Shaping a nanobody against a HicB family antitoxin

An aspartate in an acidic, glycine-rich loop is the most distinctive residue of this site on a type II toxin-antitoxin system HicB family antitoxin from Hyphomicrobiales. Beside it lie hydrophobic strands and a helix bearing a tryptophan. All structures and binding outcomes here are computational estimates, and none has been measured.

The target sequence is: MDYPIVIAPLSEDDGGGYVALAPDLLGCMSDGETPGEAAVAIQRAIEEWIDLAKRRGMDVPAPGSASKRQAAEKATLLKELRAVATSIDAVEARVDAVERMVREIEEKIEHVGAWERFAVLAGVPAARETVRDKHPS

The starting nanobody is: QVQLQESGGGLVQPGGSLRLSCAASGFIFGFYAYRWYRQAPGEEREFVAFIRGSRDKTNYADSVKGRFTISRDNGKNTLYLQMNSLKPEDTAVYFCVAKGFGGPSSWGQGTQVTVSS

In silico complex, binder last:
């Protein structure tokens, strides 16, 4: 079986050398002092992984299956992000509507204040005007 | 889905010994770096020991060199810390940590070691 492998250097903090892994086989990895040694070691690790999976009655992932799974996970995340974006747009529209209502209420409050001042100055009992257009102060 | 569980902690007199174990569970797991850390009350976590996956490279904090030995059981996915000549300053919760490629390190829940006369 020709499973793709990834070989990468390890930091000195992690002891140096190289790690090798088989992305299609979860947890299948090995290491070595050189890239060549790591490449040899991972082939044995792949065989052992497959043997263990078979003894446990588990399906053996096909070569290339990790990239298909990653693509599926990305597609799911994109769908979720689009749903959030749609919800944000709806919230923005409602915020705009509320802002317009607040401006209308502020104008009505200013209008009511002008009527109350006029009624006091004129000595007339204030009629309860409920029209609340924004009133320039 | 790998879980790490420490065991082997306890109360011991100064000069005594303990062996901590860290068992990994899960179907298949591959780690290339294993560490022990410890944390005393009111202090930050402190590095204790390191062992490389397949090459048996080790490293120790100066405070434990010559007294502590880290090792692995190749067939059982078990990490050990042999602690000899224990001192009161070794009192702490000990955590095992394992690092695999492409993900965050896995941490155990910790095991208490108390060195007191």
């Amino acid at each position: 079986m020709d499973y793709p492998i990834v070989i990468a250097p390890l930091s000195e903090d992690d002891g140096g050398g190289y790690v090798a892994l088989a992305p299609d086989l979860l947890g299948c990895m090995s290491d070595g002092e050189t890239p060549g040694e790591a490449a040899v070691a991972i082939q044995r690790a792949i065989e052992e992984w497959i043997d263990l999976a078979k003894r446990r009655g588990m399906d053996v992932p096909a070569p290339g299956s990790a990239s298909k799974r990653q693509a599926a996970e990305k597609a799911t995340l994109l769908k979720e992000l689009r749903a959030v974006a749609t919800s944000i747009d709806a919230v923005e529209a409602r915020v705009d509507a509320v802002e317009r209502m607040v401006r209308e209420i502020e104008e009505k409050i200013e209008h009511v204040g002008a009527w109350e001042r006029f009624a006091v100055l004129a000595g007339v009992p204030a009629a309860r005007e409920t029209v609340r257009d924004k009133h320039p102060s | 889905q790998v879980q790490l569980q420490e065991s082997g902690g306890g109360l011991v007199q100064p000069g005594g010994s303990l062996r901590l174990s860290c068992a990994a569970s899960g179907f298949i797991f591959g780690f290339y770096a294993y560490r022990w850390y410890r944390q005393a009350p009111g202090e930050e976590r402190e590095f204790v020991a390191f062992i490389r996956g397949s090459r048996d490279k080790t490293n120790y904090a100066d405070s434990v060199k010559g007294r502590f030995t880290i090792s692995r059981d190749n067939g059982k996915n078990t990490l050990y810390l042999q602690m000899n000549s224990l001192k009161p300053e070794d009192t702490a919760v000990y955590f095992c940590v394992a690092k695999g490629f492409g993900g965050p390190s896995s941490w155990g829940q910790g095991t208490q070691v108390t060195v007191s006369s």

Numbering runs sequentially along each chain, without an antibody scheme, and the aspartate is target D14. Substitutions are always in the binder, and the residues they contact are the target's. Each mutant is compared with the baseline, the best design so far.

The first mutant changes I to L at position 28, Y to L at 32, R to Y at 35 and F to Y at 50. I28 grazes target L52, Y32 covers L10, D14, V19 and M29, R35 pairs with D13 and D14, and F50 rests on D14 and G15. The modelled interaction gets weaker, with no reliable placement. Lost charge pairing and an uncovered hydrophobic patch may both contribute.

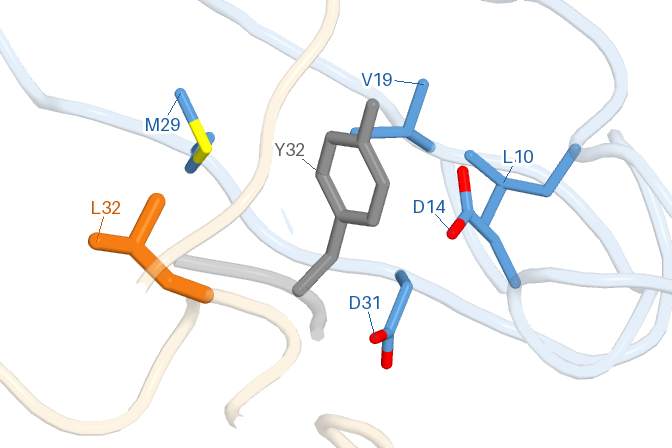
Y to L at position 32, overlaid on the baseline pose near target L10, D14, V19 and M29, with the old side chain gray, the new orange and target residues blue. Dashes in these pictures mark polar contacts in a single prediction; only those that persist from model to model count as bonds in the text.

Next come G to N at position 30, F to I at 50, R to K at 52 and R to P at 55. G30 hydrogen-bonds through its backbone to target G27, F50 lines the acidic loop, and R55 has no lasting partner. R52 forms a salt bridge with D31 and hydrogen-bonds to the D14 and G16 backbone. This mutant is predicted to bind more weakly, and its pose is uncertain. Lysine keeps the charge but may not reproduce arginine's branching hydrogen bonds.

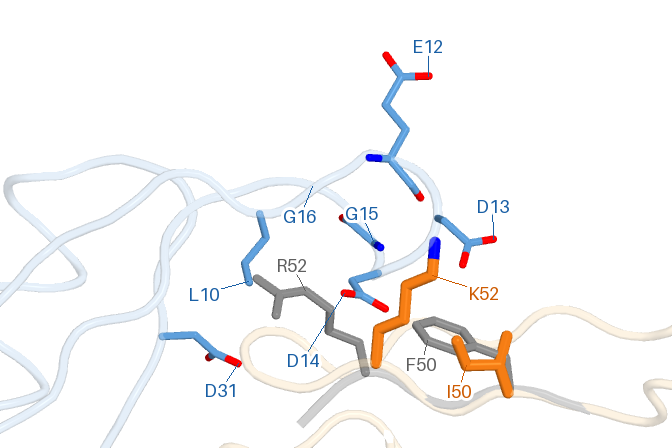
R to K at position 52 and F to I at 50, overlaid on the baseline pose near target D14, G15, G16 and D31.

Another mutant combines F to I at position 31, Y to L at 32 and F to N at 50, replacing rings that brush target M29, cover the strands and line the loop, respectively. Predicted binding weakens and no dependable pose emerges, perhaps because so much flat packing surface goes at once.

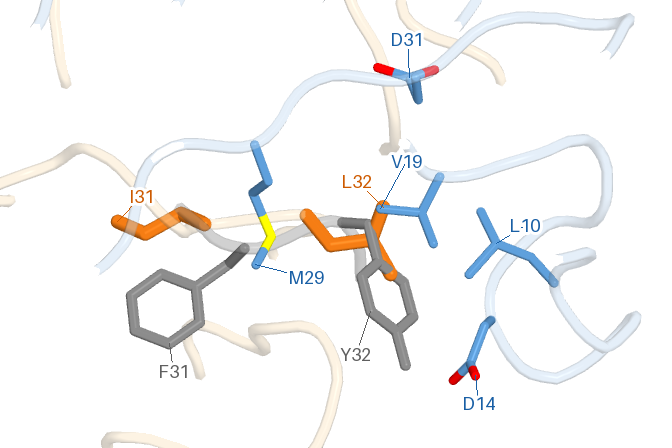
Y to L at position 32 and F to I at 31, near target L10, V19 and M29.

G to W at position 26, which skims target R56, accompanies Y to M at 32 over the strands and F to Y at 50 by the loop. The modelled interaction again gets weaker. Without a trustworthy pose the cause is unclear, though flexible methionine may substitute poorly for a ring.

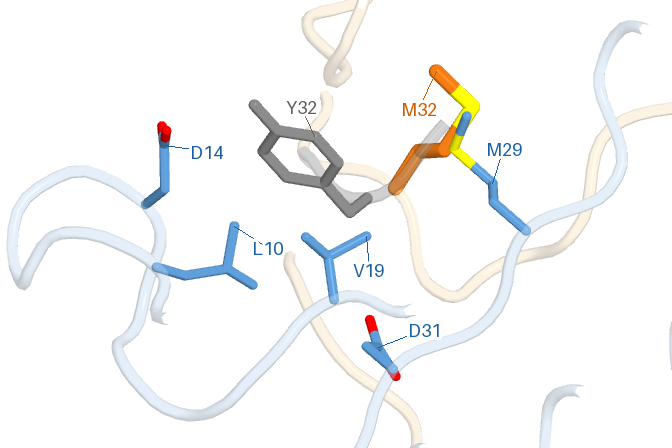
Y to M at position 32, overlaid on the baseline pose near target L10, D14, V19 and M29.

I to F at position 28 joins two CDR3 substitutions, F to Y at 101 and G to L at 103. I28 grazes target L52, F101 lies against V19, L21 and M29, and G103 has no regular contact. The combination is predicted to strengthen binding and becomes the baseline. Y101 keeps the same partners, L103 brushes G27, and F28 finds no steady partner. Binder R52 adds a hydrogen bond to the G15 backbone, but these small changes do not clearly explain the gain.

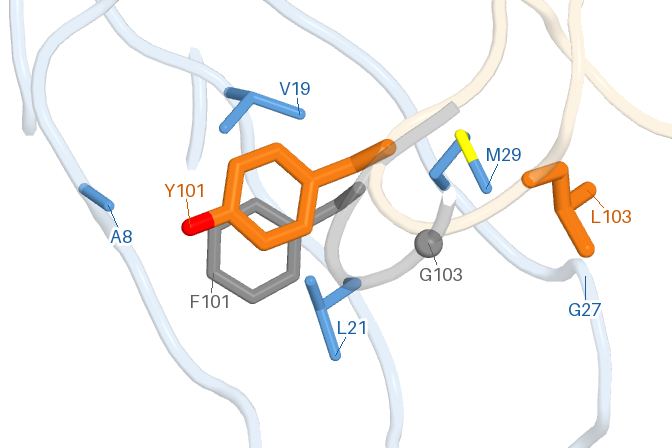
F to Y at position 101 and G to L at 103, near target V19, L21, G27 and M29.

On this baseline, a mutant changes F to R at position 50, G to F at 53, G to S at 100 and L to F at 103. F50 meets target D14 and G15, while the others lightly touch D31, M29 and G27, respectively. Binding is predicted to be much weaker, with the pose unresolved. Added bulk may crowd the site despite arginine's complementary charge.

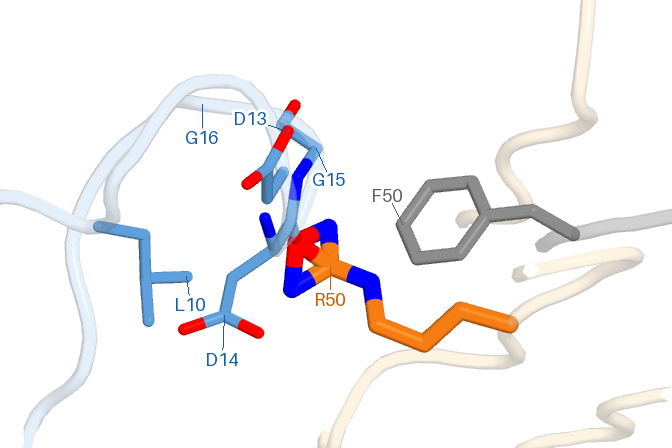
F to R at position 50, near target D13, D14 and G15.

The next substitutions are Y to N at position 32, K to E at 57 and K to F at 99. Here Y32 contacts target L10, D14 and V19, K57 bonds to the G15 backbone and pairs with E33, and K99 pairs with D14. The modelled interaction gets far weaker, and placement is unreliable. Removing positive charges and adding a negative one plausibly suits this acidic surface poorly.

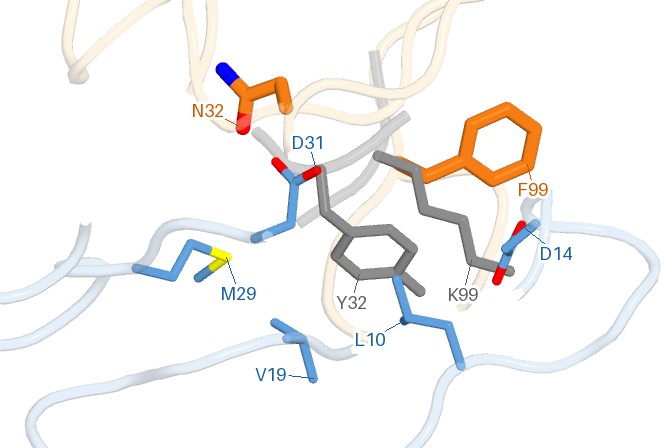
Y to N at position 32 and K to F at 99, overlaid on the baseline pose near target L10, D14 and V19.

G to Q at position 30, Y to A at 32, A to W at 33 and G to L at 100 follow. Y32 covers target L10, D14 and V19, whereas G30 only brushes G27 and M29, A33 D14, and G100 M29. This mutant is predicted to bind much more tightly and becomes the baseline. The pose shifts: W33 covers L10, D14, V19 and M29, L100 meets G27 and M29, and Q30 and A32 make only light contact. Binder F28 largely replaces F27 on the helix. Tryptophan seems to inherit the tyrosine's role, with alanine perhaps making room, though no substitution is isolated.

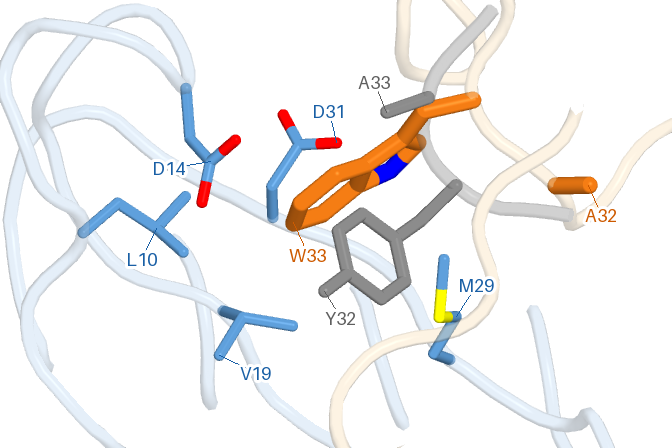
Y to A at position 32 and A to W at 33, with the old binder overlaid on the new pose, near target L10, D14, V19 and M29.

The following mutant has F to H at position 27, F to W at 31 and L to Q at 100. F27 now just reaches target R56, F31 lies along A45, E48 and W49, and L100 covers G27 and M29. Predicted binding weakens sharply. H27 hydrogen-bonds to R56, but W31 moves toward L52, Q100 makes only faint contact, and binder F28 loses A53 and R56. Disturbed hydrophobic packing probably outweighs the new bond.

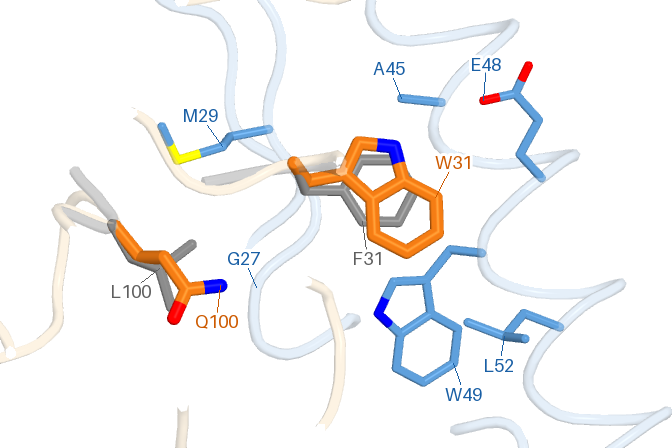
F to W at position 31 and L to Q at 100, near target G27, M29, E48, W49 and L52.

Y to F at position 34, S to P at 54, Y to F at 101 and S to E at 105 come next. Only Y101 has steady partners, target A8, L10, V19 and L21. The modelled interaction is essentially unchanged, so the baseline stays. F101 covers V19, L21 and M29, and P54 skims S30 and D31. The tyrosine hydroxyl appears dispensable.

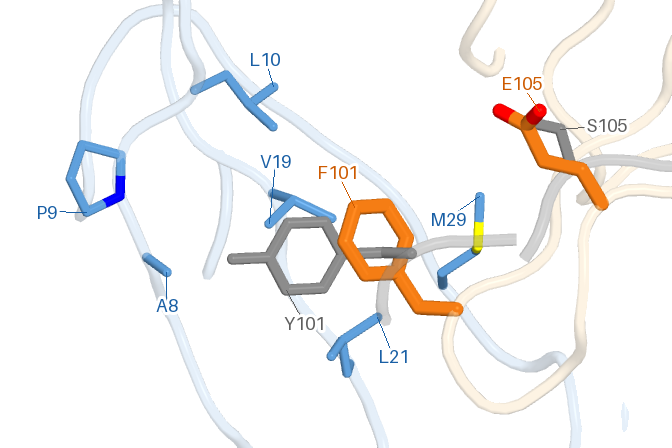
Y to F at position 101 and S to E at 105, with target A8, L10, V19, L21 and M29.

F to L at position 28 is then combined with G to E at 53 and Y to R at 101. F28 spans target W49, L52, A53, R56 and M58, G53 brushes D31, and Y101 covers the strands. The mutant is predicted to bind far more weakly. L28 keeps only glancing contacts, and E53 bonds to S30 but approaches the like-charged D31. R101 pairs with D14, which apparently cannot offset repulsion and lost packing.

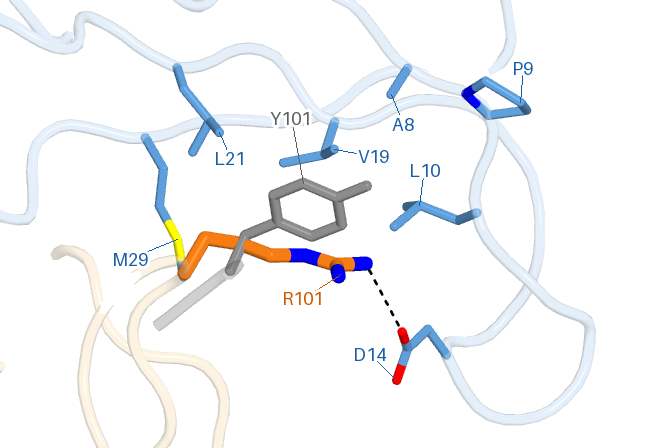
Y to R at position 101, near target D14, V19, L21 and M29.

F to L at position 28 recurs with Q to I at 30, G to Y at 53 and L to M at 100. F28 covers the helix, Q30 grazes target L52, G53 grazes D31, and L100 meets G27 and M29. These substitutions are predicted to weaken binding. M100 keeps its partners, I30 rests on L52, and Y53 reaches A45 and E48. L28 moves to L26 and G27 while binder F27 returns to the helix, possibly a poorer arrangement.

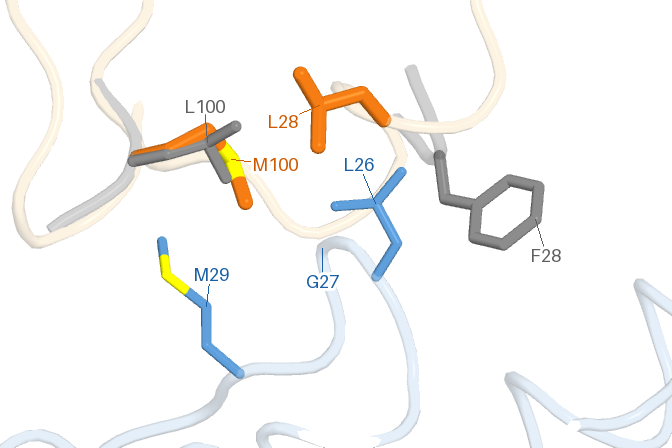
F to L at position 28 and L to M at 100, with the old binder overlaid on the new pose, near target L26, G27 and M29.

Another mutant carries R to N at position 52, K to R at 99 and Y to I at 101. R52 links the loop backbone to target D31, K99 now only skims M29, and Y101 covers the strands. The modelled interaction gets weaker. R99 still skims M29, N52 keeps the D14 bond but loses the salt bridge, and I101 meets only L21 and M29. Either loss could be responsible.

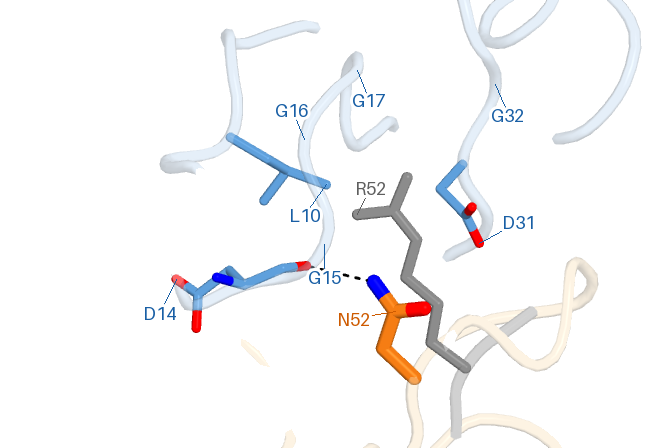
R to N at position 52, near target D14, G16 and D31.

F to R at positions 28 and 31 and Y to E at 101 put charges in place of rings on the target's helix and strands. Predicted binding is much weaker. Both arginines pair with E48, but R31 approaches the positive R44, and E101 gives up A8, L10 and V19. Exposed salt bridges seem a poor exchange for aromatic packing.

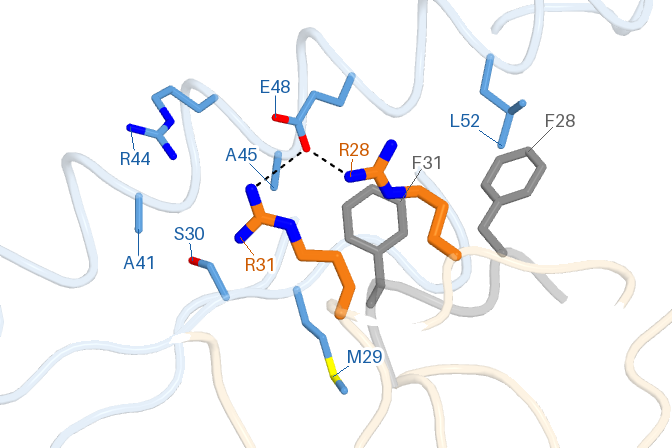
F to R at positions 28 and 31, near target R44, A45, E48 and L52.

Y to F at positions 34 and 101 and S to E at 105 return, now with K to P at 99. Y101 covers the strands, K99 skims target M29, and the others lack steady contact. The modelled interaction gets much weaker. P99 still skims M29, but F101 meets only L21 and M29, binder W33 loses D14, and L100 loses G27. Proline may distort CDR3, since the other substitutions were tolerated earlier, albeit alongside P54.

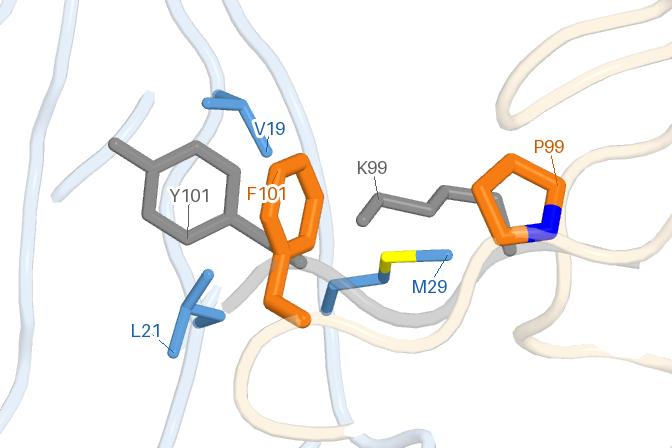
Y to F at position 101 and K to P at 99, with the old binder overlaid on the new pose, near target V19, L21 and M29.

A further mutant changes F to M at position 28, F to L at 31, W to H at 33 and R to I at 35. The phenylalanines flank target W49, W33 covers the strands, and R35 engages D13 and D14. It is predicted to bind much more weakly, with no credible pose, probably because helix, strand and loop contacts suffer together.

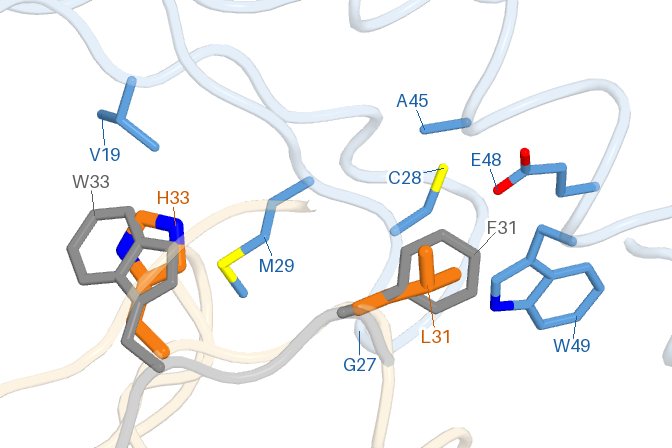
F to L at position 31 and W to H at 33, near target V19, M29, A45, E48 and W49.

The best design overall carries F28, Q30, A32, W33, L100, Y101 and L103. It is predicted to bind much more tightly than the start, with a moderately confident interface.

Its sequence is: QVQLQESGGGLVQPGGSLRLSCAASGFFFQFAWYRWYRQAPGEEREFVAFIRGSRDKTNYADSVKGRFTISRDNGKNTLYLQMNSLKPEDTAVYFCVAKLYGLPSSWGQGTQVTVSS

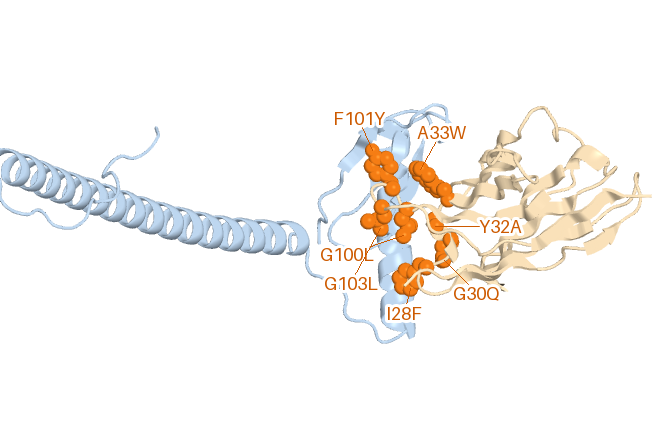
The final complex, with the target pale blue, the binder pale orange and side chains that differ from the start as orange spheres.

The predictions favor aromatic cover beside positive charge, although grouped substitutions leave individual contributions uncertain. Binder F28 and F31 fit the helix around target W49. W33, paired with a small residue at 32, and tyrosine or phenylalanine at 101 cover the strands around target V19, while a hydrophobic side chain at 100 meets G27 and M29. Binder R35, R52 and K57 complement target D14, D31 and E33 and bond to the loop backbone, with F50 resting alongside. The predictions disfavor trading these rings for charged or smaller side chains without replacement cover, placing acids near the target's acids, and introducing proline at binder position 99.